Engineer: The target is a transcriptional repressor from the FCB group, possibly just one domain of it: MNKEVVRKVLVEKGLKVTPQRLVVINTLNEIQNHPTAEKIIEYIKKNHPNIAVGTIYRTLETFVENGIIKKVKTEKDVMRYDVVTDHHHHLYCNECDYIENYFDDELDQLLMDYFKSKKLPEFNIREINLQIVGSYNPHKQKQG

The starting binder is a nanobody: EVQLVESGGGLVQAGGSLRLSCVASGINIGYSSMAWYRQPPGNERDWVATILRGLNLYADSVKGRFTVSRDNAKNTLYLQMNSLEPEDTATYYCWDMRRKIWGQGTLVTVSS

Here is the predicted structure of the unmutated complex.
Amino acid sequence: MNKEVVRKVLVEKGLKVTPQRLVVINTLNEIQNHPTAEKIIEYIKKNHPNIAVGTIYRTLETFVENGIIKKVKTEKDVMRYDVVTDHHHHLYCNECDYIENYFDDELDQLLMDYFKSKKLPEFNIREINLQIVGSYNPHKQKQG
Amino acid sequence: EVQLVESGGGLVQAGGSLRLSCVASGINIGYSSMAWYRQPPGNERDWVATILRGLNLYADSVKGRFTVSRDNAKNTLYLQMNSLEPEDTATYYCWDMRRKIWGQGTLVTVSS
């Protein structure tokens, strides 16, 4: 997402464009692994040590309140953040609580074709989001 | 294979309207973040509009005159262009943001 588009997202949501907000949203666009707030803070502090931790938390809450990002709660009650705007599925490890974005155009087409033939009565499908539950062997470290 | 094909360009007088189409294959356009860009003669490609899932964004130069939309049943992205000005003359491209795929473009010429 380029800088002009990112700025326009903030403006369209009625948010003042600040350096801190730009850092947070750009970090979220770089980390597409459903990071926790702690992972986001760690990433930001590497290059922006002057941004207070409290500012990062408040910015995340502001972005959630304005629908810029989504909170995702896992089965283990861990809050994670999802900034990806394209439709996707999730691989979820219920042993290590890891979420991975899964993009599969062939799968999406298969699902769409299936439901064209099913003709769900009085229901318009907006999207189909799969959570594919399993475990890694070996378990993965969280990735940025 | 993902392909994007633009159409609907042509010659139009200033003040007129055109609707551009971008037909997608190999993806579900309703699931994708898509954009329109334009390349004026002898210049770089400029951002025009973006359609995210839940949000439409416009460059300042086109806001209020252009509308981006999509028709999921036809797997087609649209750009409705109203109140066209000679400065809108360009080759218009659709773009898939995640896959970084361009269409071949469609030429719009706005005469004074």
């Amino acid at each position: 997402m380029n800088k002009e588009v990112v700025r326009k997202v903030l403006v369209e949501k009625g948010l003042k464009v600040t350096p801190q907000r730009l850092v947070v949203i750009n970090t979220l666009n770089e980390i597409q692994n459903h990071p926790t707030a702690e992972k986001i803070i760690e990433y930001i502090k590497k290059n922006h040590p002057n941004i207070a931790v409290g500012t990062i938390y408040r910015t995340l809450e502001t972005f959630v309140e304005n629908g810029i990002i989504k909170k995702v709660k896992t089965e283990k009650d861990v809050m994670r953040y999802d900034v990806v705007t394209d439709h996707h599925h999730h691989l979820y490890c219920n042993e290590c609580d890891y979420i991975e974005n899964y993009f599969d155009d062939e799968l999406d087409q298969l699902l769409m074709d299936y439901f064209k033939s099913k003709k769900l009565p009085e229901f318009n499908i907006r999207e189909i989001n799969l959570q594919i539950v399993g475990s890694y062997n070996p378990h993965k470290q969280k990735q940025g | 294979e993902v392909q994007l094909v633009e159409s609907g360009g042509g010659l139009v007088q200033a003040g007129g309207s055109l609707r551009l189409s971008c037909v997608a294959s190999g993806i579900n356009i309703g699931y994708s973040s898509m954009a329109w860009y334009r390349q004026p003669p002898g210049n770089e490609r400029d951002w025009v509009a973006t359609i995210l899932r839940g949000l439409n964004l416009y460059a300042d130069s086109v806001k209020g005159r252009f509308t981006v939309s999509r028709d999921n049943a036809k797997n087609t992205l649209y750009l409705q262009m109203n109140s066209l000005e000679p400065e809108d003359t360009a080759t218009y491209y659709c773009w898939d943001m995640r896959r970084k795929i361009w269409g071949q473009g469609t030429l719009v010429t706005v005469s004074s």

How does it sit?

Analyst: Numbering runs sequentially along each chain. The binder's CDR1 and CDR3 gather around target Asp86, His87 and Asp105, while CDR2 and framework Trp47 lie against the target's N-terminal helix. All structures and binding effects here are computed, and only experiments could confirm them.

Engineer: What does proline in place of Leu55, in CDR2, do?

Analyst: It is predicted to weaken binding sharply. Leucine rests on target Val9 and Glu12, whereas the variant has no reliable pose. Proline probably offers less surface and constrains the loop.

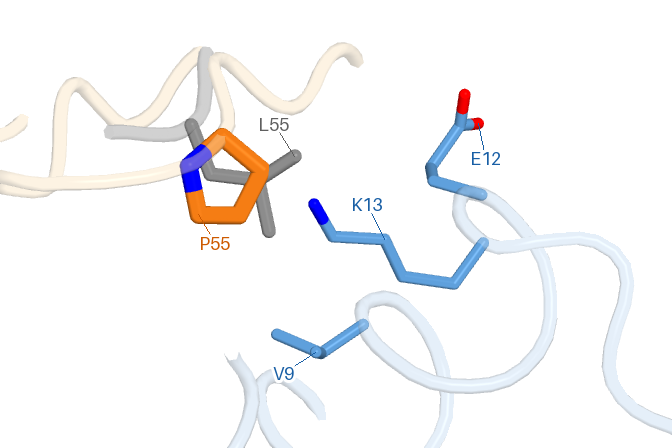
Proline replacing Leu55 near target Val9, Glu12 and Lys13, with the old side chain gray, the new orange and target residues blue. These views use one predicted model apiece and draw its polar contacts as dashes; the description keeps to bonds found in a majority of the models.

Engineer: And leucine in place of Ser32 with glycine in place of Arg98?

Analyst: Predicted binding is far weaker, with no convincing placement. Ser32 only grazes target Asp86, but Arg98 in CDR3 forms a salt bridge with it and touches target Phe103. Glycine can do neither, though either replacement could be responsible.

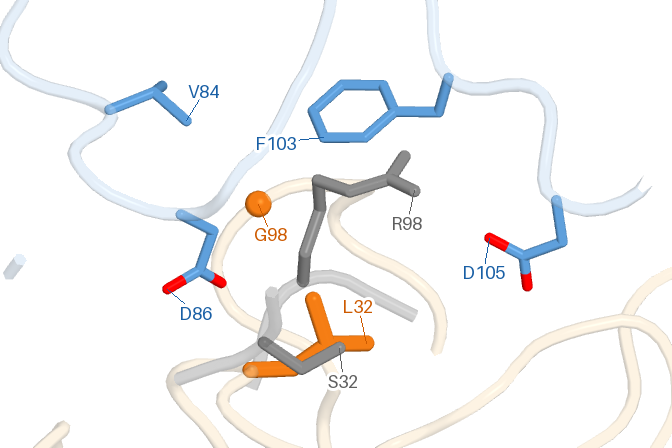
Gly98 and Leu32 near target Asp86, Phe103 and Asp105.

Engineer: What about threonine in place of Ser33, in CDR1?

Analyst: That is predicted to strengthen binding, making this the best design so far. Threonine keeps serine's hydrogen bonds to target Thr85 and Asp86, and binder Leu52 now meets Thr85, although some other CDR2 contacts fade. The added methyl may steady the hydroxyl.

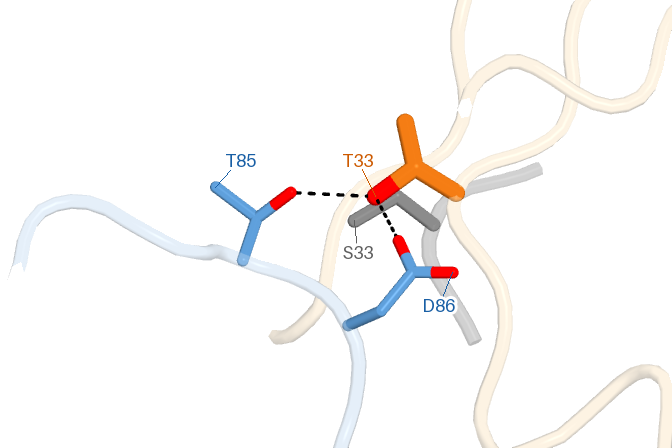
Threonine replacing Ser33 beside target Thr85 and Asp86.

Engineer: Keeping Thr33, what about arginine in place of Gly30?

Analyst: Predicted binding is about unchanged, so glycine stays. Arginine reaches target Met112, where glycine has no steady contact, but binder Tyr31 loses its backbone hydrogen bond to target His87. The effects may cancel.

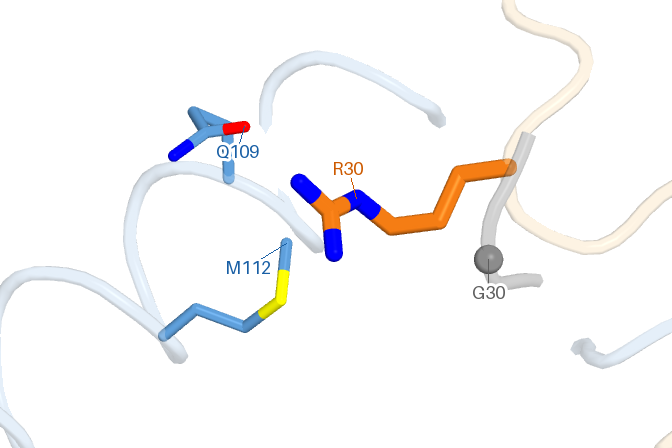
Arginine replacing Gly30 near target Gln109 and Met112.

Engineer: Suppose we put tyrosine in place of Ile27, threonine in place of Arg53, asparagine in place of Leu55 and lysine in place of Arg98?

Analyst: The set is predicted to weaken binding greatly, and no dependable pose emerges. It disturbs the salt bridges from Arg53 to target Glu127 and Arg98 to target Asp86, plus Leu55's contact with target Lys13. Keeping a positive charge at 98 does not rescue this combination.

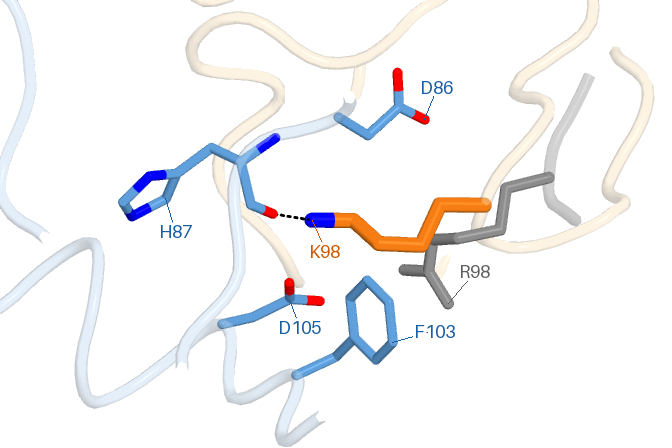
Lysine replacing Arg98 near target Asp86 and Phe103.

Engineer: How about asparagine in place of Tyr31, phenylalanine in place of Leu52, alanine in place of Arg98 and serine in place of Arg99?

Analyst: Expected binding falls steeply, leaving the placement uncertain. The ring against target His87 disappears, as do the arginines pairing with target Asp86 and Asp105. Small neutral residues probably serve this acidic patch poorly.

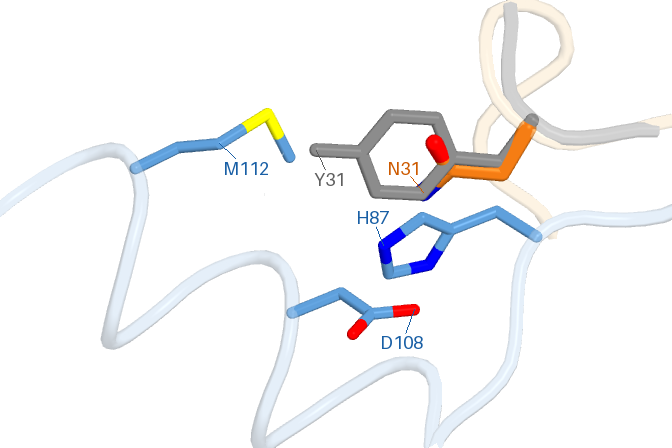
Asn31, overlaid on the earlier pose, near target His87, Asp108 and Met112.

Engineer: What does lysine in place of Ser32 do alone?

Analyst: It is predicted to weaken binding. Unlike serine, lysine forms a salt bridge with target Asp105, but binder Tyr31 loses its backbone bond to target His87 and its contact with target Asp108. The new pairing may cost its neighbor too much.

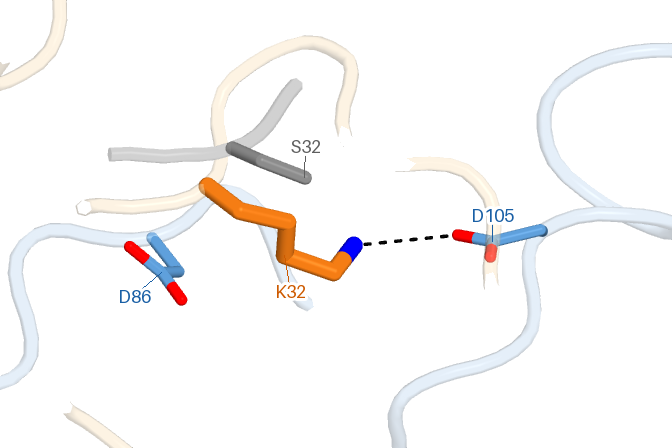
Lysine replacing Ser32 near target Asp86 and Asp105.

Engineer: And arginine in place of both Asn28 and Gly30, lysine in place of Ser32 and glutamate in place of Met97?

Analyst: Together they are predicted to strengthen binding, giving a new best design so far. Arg28 shifts from asparagine's glancing contact with target Met112 to a backbone bond with target Asp105, and Arg30 covers Met112. Lys32 pairs with Asp105 as binder Arg99 lets go. Glu97 keeps methionine's contact with target Met1 and adds a hydrogen bond to its backbone. Neither Arg30 nor Lys32 helps alone, so the gain presumably needs the other replacements or the combination.

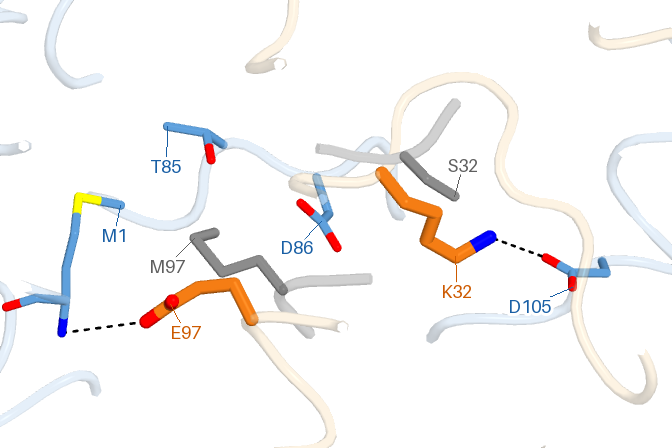
Glu97 and Lys32 near target Met1, Asp86 and Asp105.

Engineer: From there, what about methionine in place of Arg30, aspartate in place of Tyr31, glycine in place of Leu55 and asparagine in place of Leu57?

Analyst: Binding is predicted to weaken drastically, without a trustworthy pose. The leucines cover the target helix from Lys8 to Lys13, and Tyr31 leans on target His87. Stripping nonpolar surface from both sites is a plausible cause.

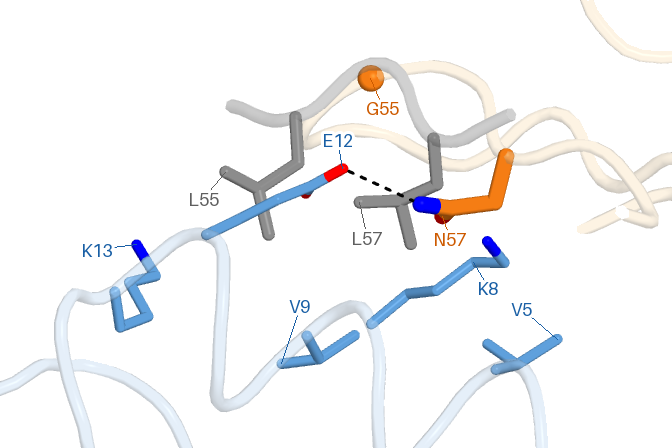
Asn57 and Gly55 near target Lys8, Val9, Glu12 and Lys13.

Engineer: And phenylalanine in place of both Tyr31 and Leu52?

Analyst: The pair is predicted to weaken binding. Phe31 still meets target His87, and Phe52 presses on target Met1, Val9 and Thr85, which leucine only brushes. However, binder Thr33 loses a hydrogen bond to target Asp86, and binder Arg53 its salt bridge. Added bulk may displace these neighbors.

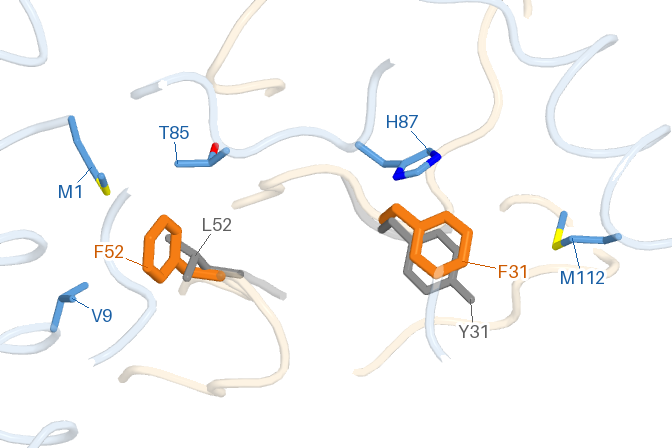
Phe31 and Phe52 near target His87, Met1, Val9 and Thr85.

Engineer: What happens with histidine in place of both Ile27 and Ala59, and leucine in place of both Thr50 and Arg98?

Analyst: Predicted binding weakens considerably. Positions 27, 50 and 59 hardly engage the target before or after. Leu98 keeps target Phe103 and adds Val84, but binder Thr33 loses its bond to target Thr85. Losing positive charge near target Asp86 may also matter.

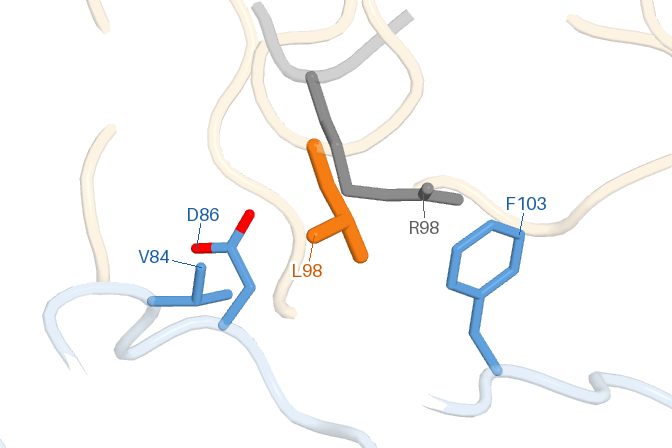
Leucine replacing Arg98 near target Val84, Asp86 and Phe103.

Engineer: And lysine in place of Thr33 with methionine in place of Leu57?

Analyst: A large loss of binding is predicted, with no settled pose. Lysine probably cannot reproduce threonine's short-range hydrogen bonds to target Thr85 and Asp86, though methionine may also fit target Lys8 and Glu12 less well than leucine.

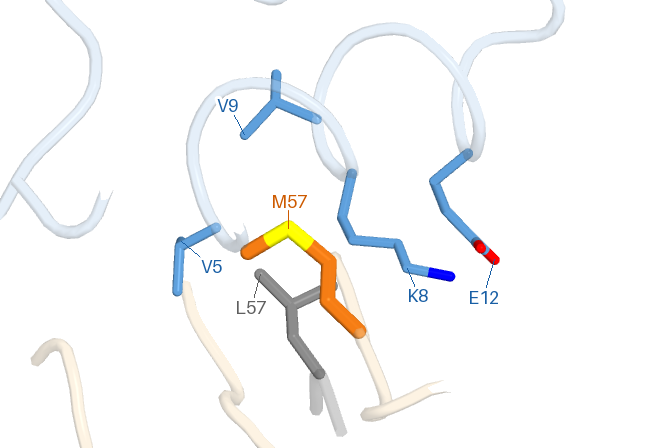
Methionine replacing Leu57 near target Lys8, Val9 and Glu12.

Engineer: What about isoleucine in place of Leu52 and aspartate in place of Gly54?

Analyst: These are predicted to strengthen binding, and both enter the best design so far. Isoleucine turns light contacts with target Met1, Val9 and Thr85 into firm ones. Aspartate forms a salt bridge with target Lys13, where glycine offers nothing. Binder Arg53 gives up target Glu127 and gains a bond to the backbone of target Val84.

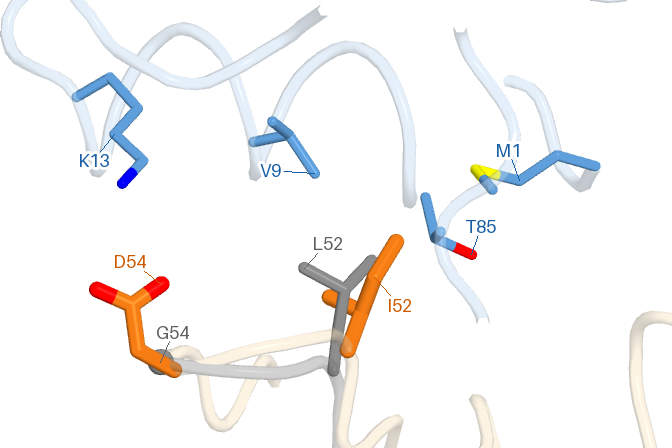
Ile52 and Asp54 near target Met1, Val9, Lys13 and Thr85.

Engineer: Building on that, how about glutamine in place of Ile52, asparagine in place of Arg53, lysine in place of Leu57 and phenylalanine in place of Tyr58?

Analyst: Modelled binding is much weaker, and the pose is unresolved. Polar residues replace the hydrophobic ones against target Val9, and asparagine is probably too short for arginine's bonds to the backbone of target Gly67, Ile68 and Val84.

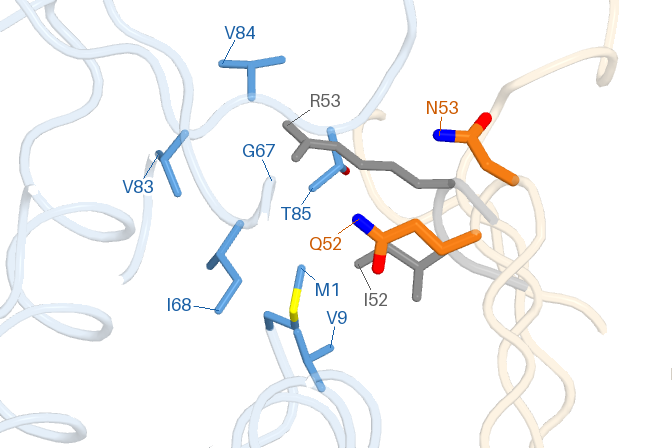
Asn53 and Gln52, overlaid on the earlier pose, near target Val9, Gly67, Ile68 and Val84.

Engineer: And valine in place of both Ile52 and Leu55, glutamine in place of Asp54 and isoleucine in place of Leu57?

Analyst: This design is predicted to weaken binding severely. Positions 52, 55 and 57 all lose target Val9, and neutral Gln54 drops the salt bridge to target Lys13. Reach and shape seem to matter beyond hydrophobicity.

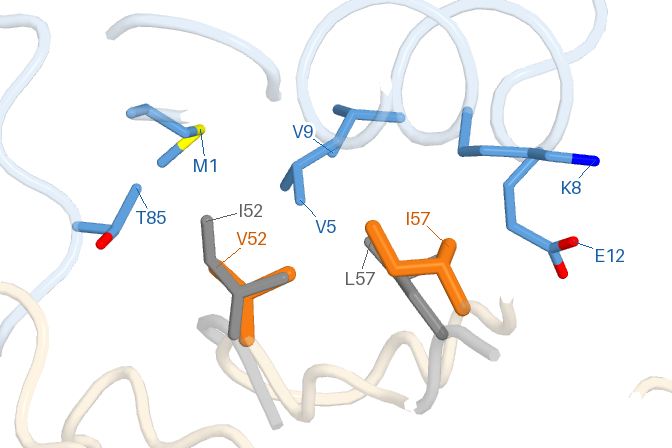
Ile57 and Val52 near target Val5, Val9, Glu12 and Thr85.

Engineer: What about lysine in place of Arg28, phenylalanine in place of Tyr31, asparagine in place of Lys32 and leucine in place of Ile52?

Analyst: Weaker binding is predicted. Lys28 and Phe31 preserve the old contacts, but Asn32 forfeits the salt bridge to target Asp105 and Leu52 loses target Val9. Those losses are the likelier causes.

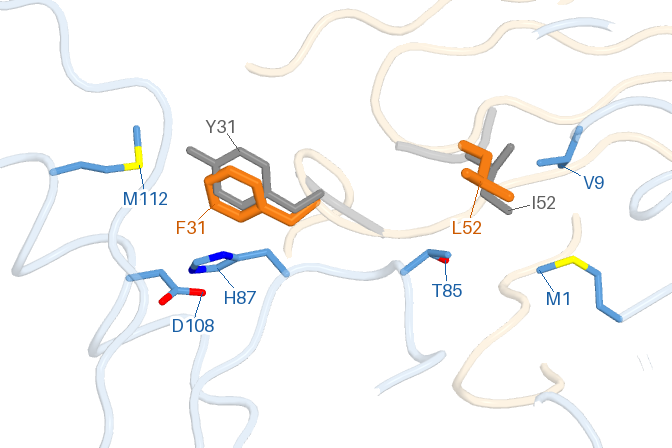
Phe31 and Leu52 near target His87, Met1, Val9 and Thr85.

Engineer: And leucine in place of Ile27 with tyrosine in place of Leu55?

Analyst: They are predicted to weaken binding. Position 27 remains marginal. Tyrosine keeps target Glu12 and Lys13 but loses Val9, and binder Ile52 slips off target Met1 and Val9, suggesting the ring unsettles CDR2.

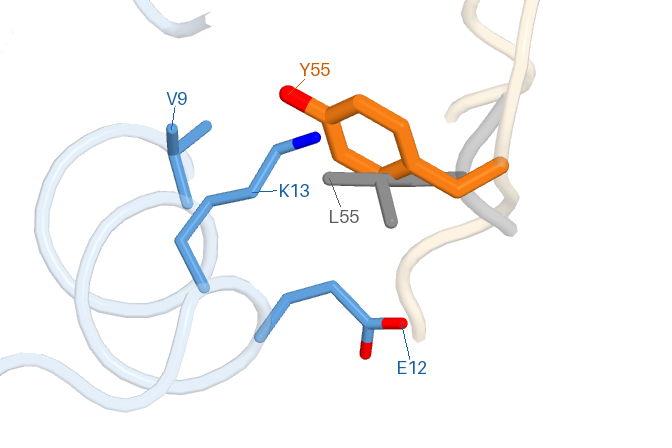
Tyrosine replacing Leu55 near target Val9, Glu12 and Lys13.

Engineer: Which design is best overall?

Analyst: The one carrying Arg28, Arg30, Lys32, Thr33, Ile52, Asp54 and Glu97. It has a confidently modelled interface and is predicted to bind far more strongly than the start.

Its sequence is: EVQLVESGGGLVQAGGSLRLSCVASGIRIRYKTMAWYRQPPGNERDWVATIIRDLNLYADSVKGRFTVSRDNAKNTLYLQMNSLEPEDTATYYCWDERRKIWGQGTLVTVSS

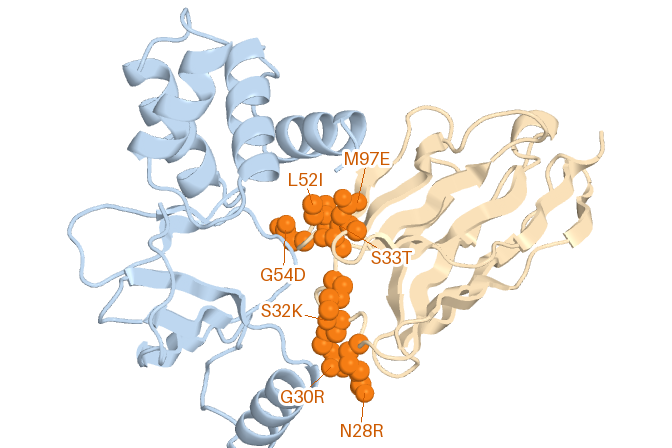
The final complex, with the target pale blue, the binder pale orange and side chains differing from the start as orange spheres.

Engineer: So what does this target want?

Analyst: Around target Thr85, Asp86 and Asp105, the predictions favor binder Thr33 for hydrogen bonding and positive side chains at 32 and 98, with Lys32 accompanied by Arg28, Arg30 and Glu97. Binder Tyr31 supplies a ring against target His87. Along the target's N-terminal helix, they favor binder Ile52, Leu55 and Leu57 covering Val9, and Asp54 facing target Lys13, while binder Arg53 reaches nearby target backbone. They disfavor proline at 55 and, judging from combined replacements, removing Arg98, lengthening position 33, or swapping those aliphatic residues for shorter, polar or aromatic ones.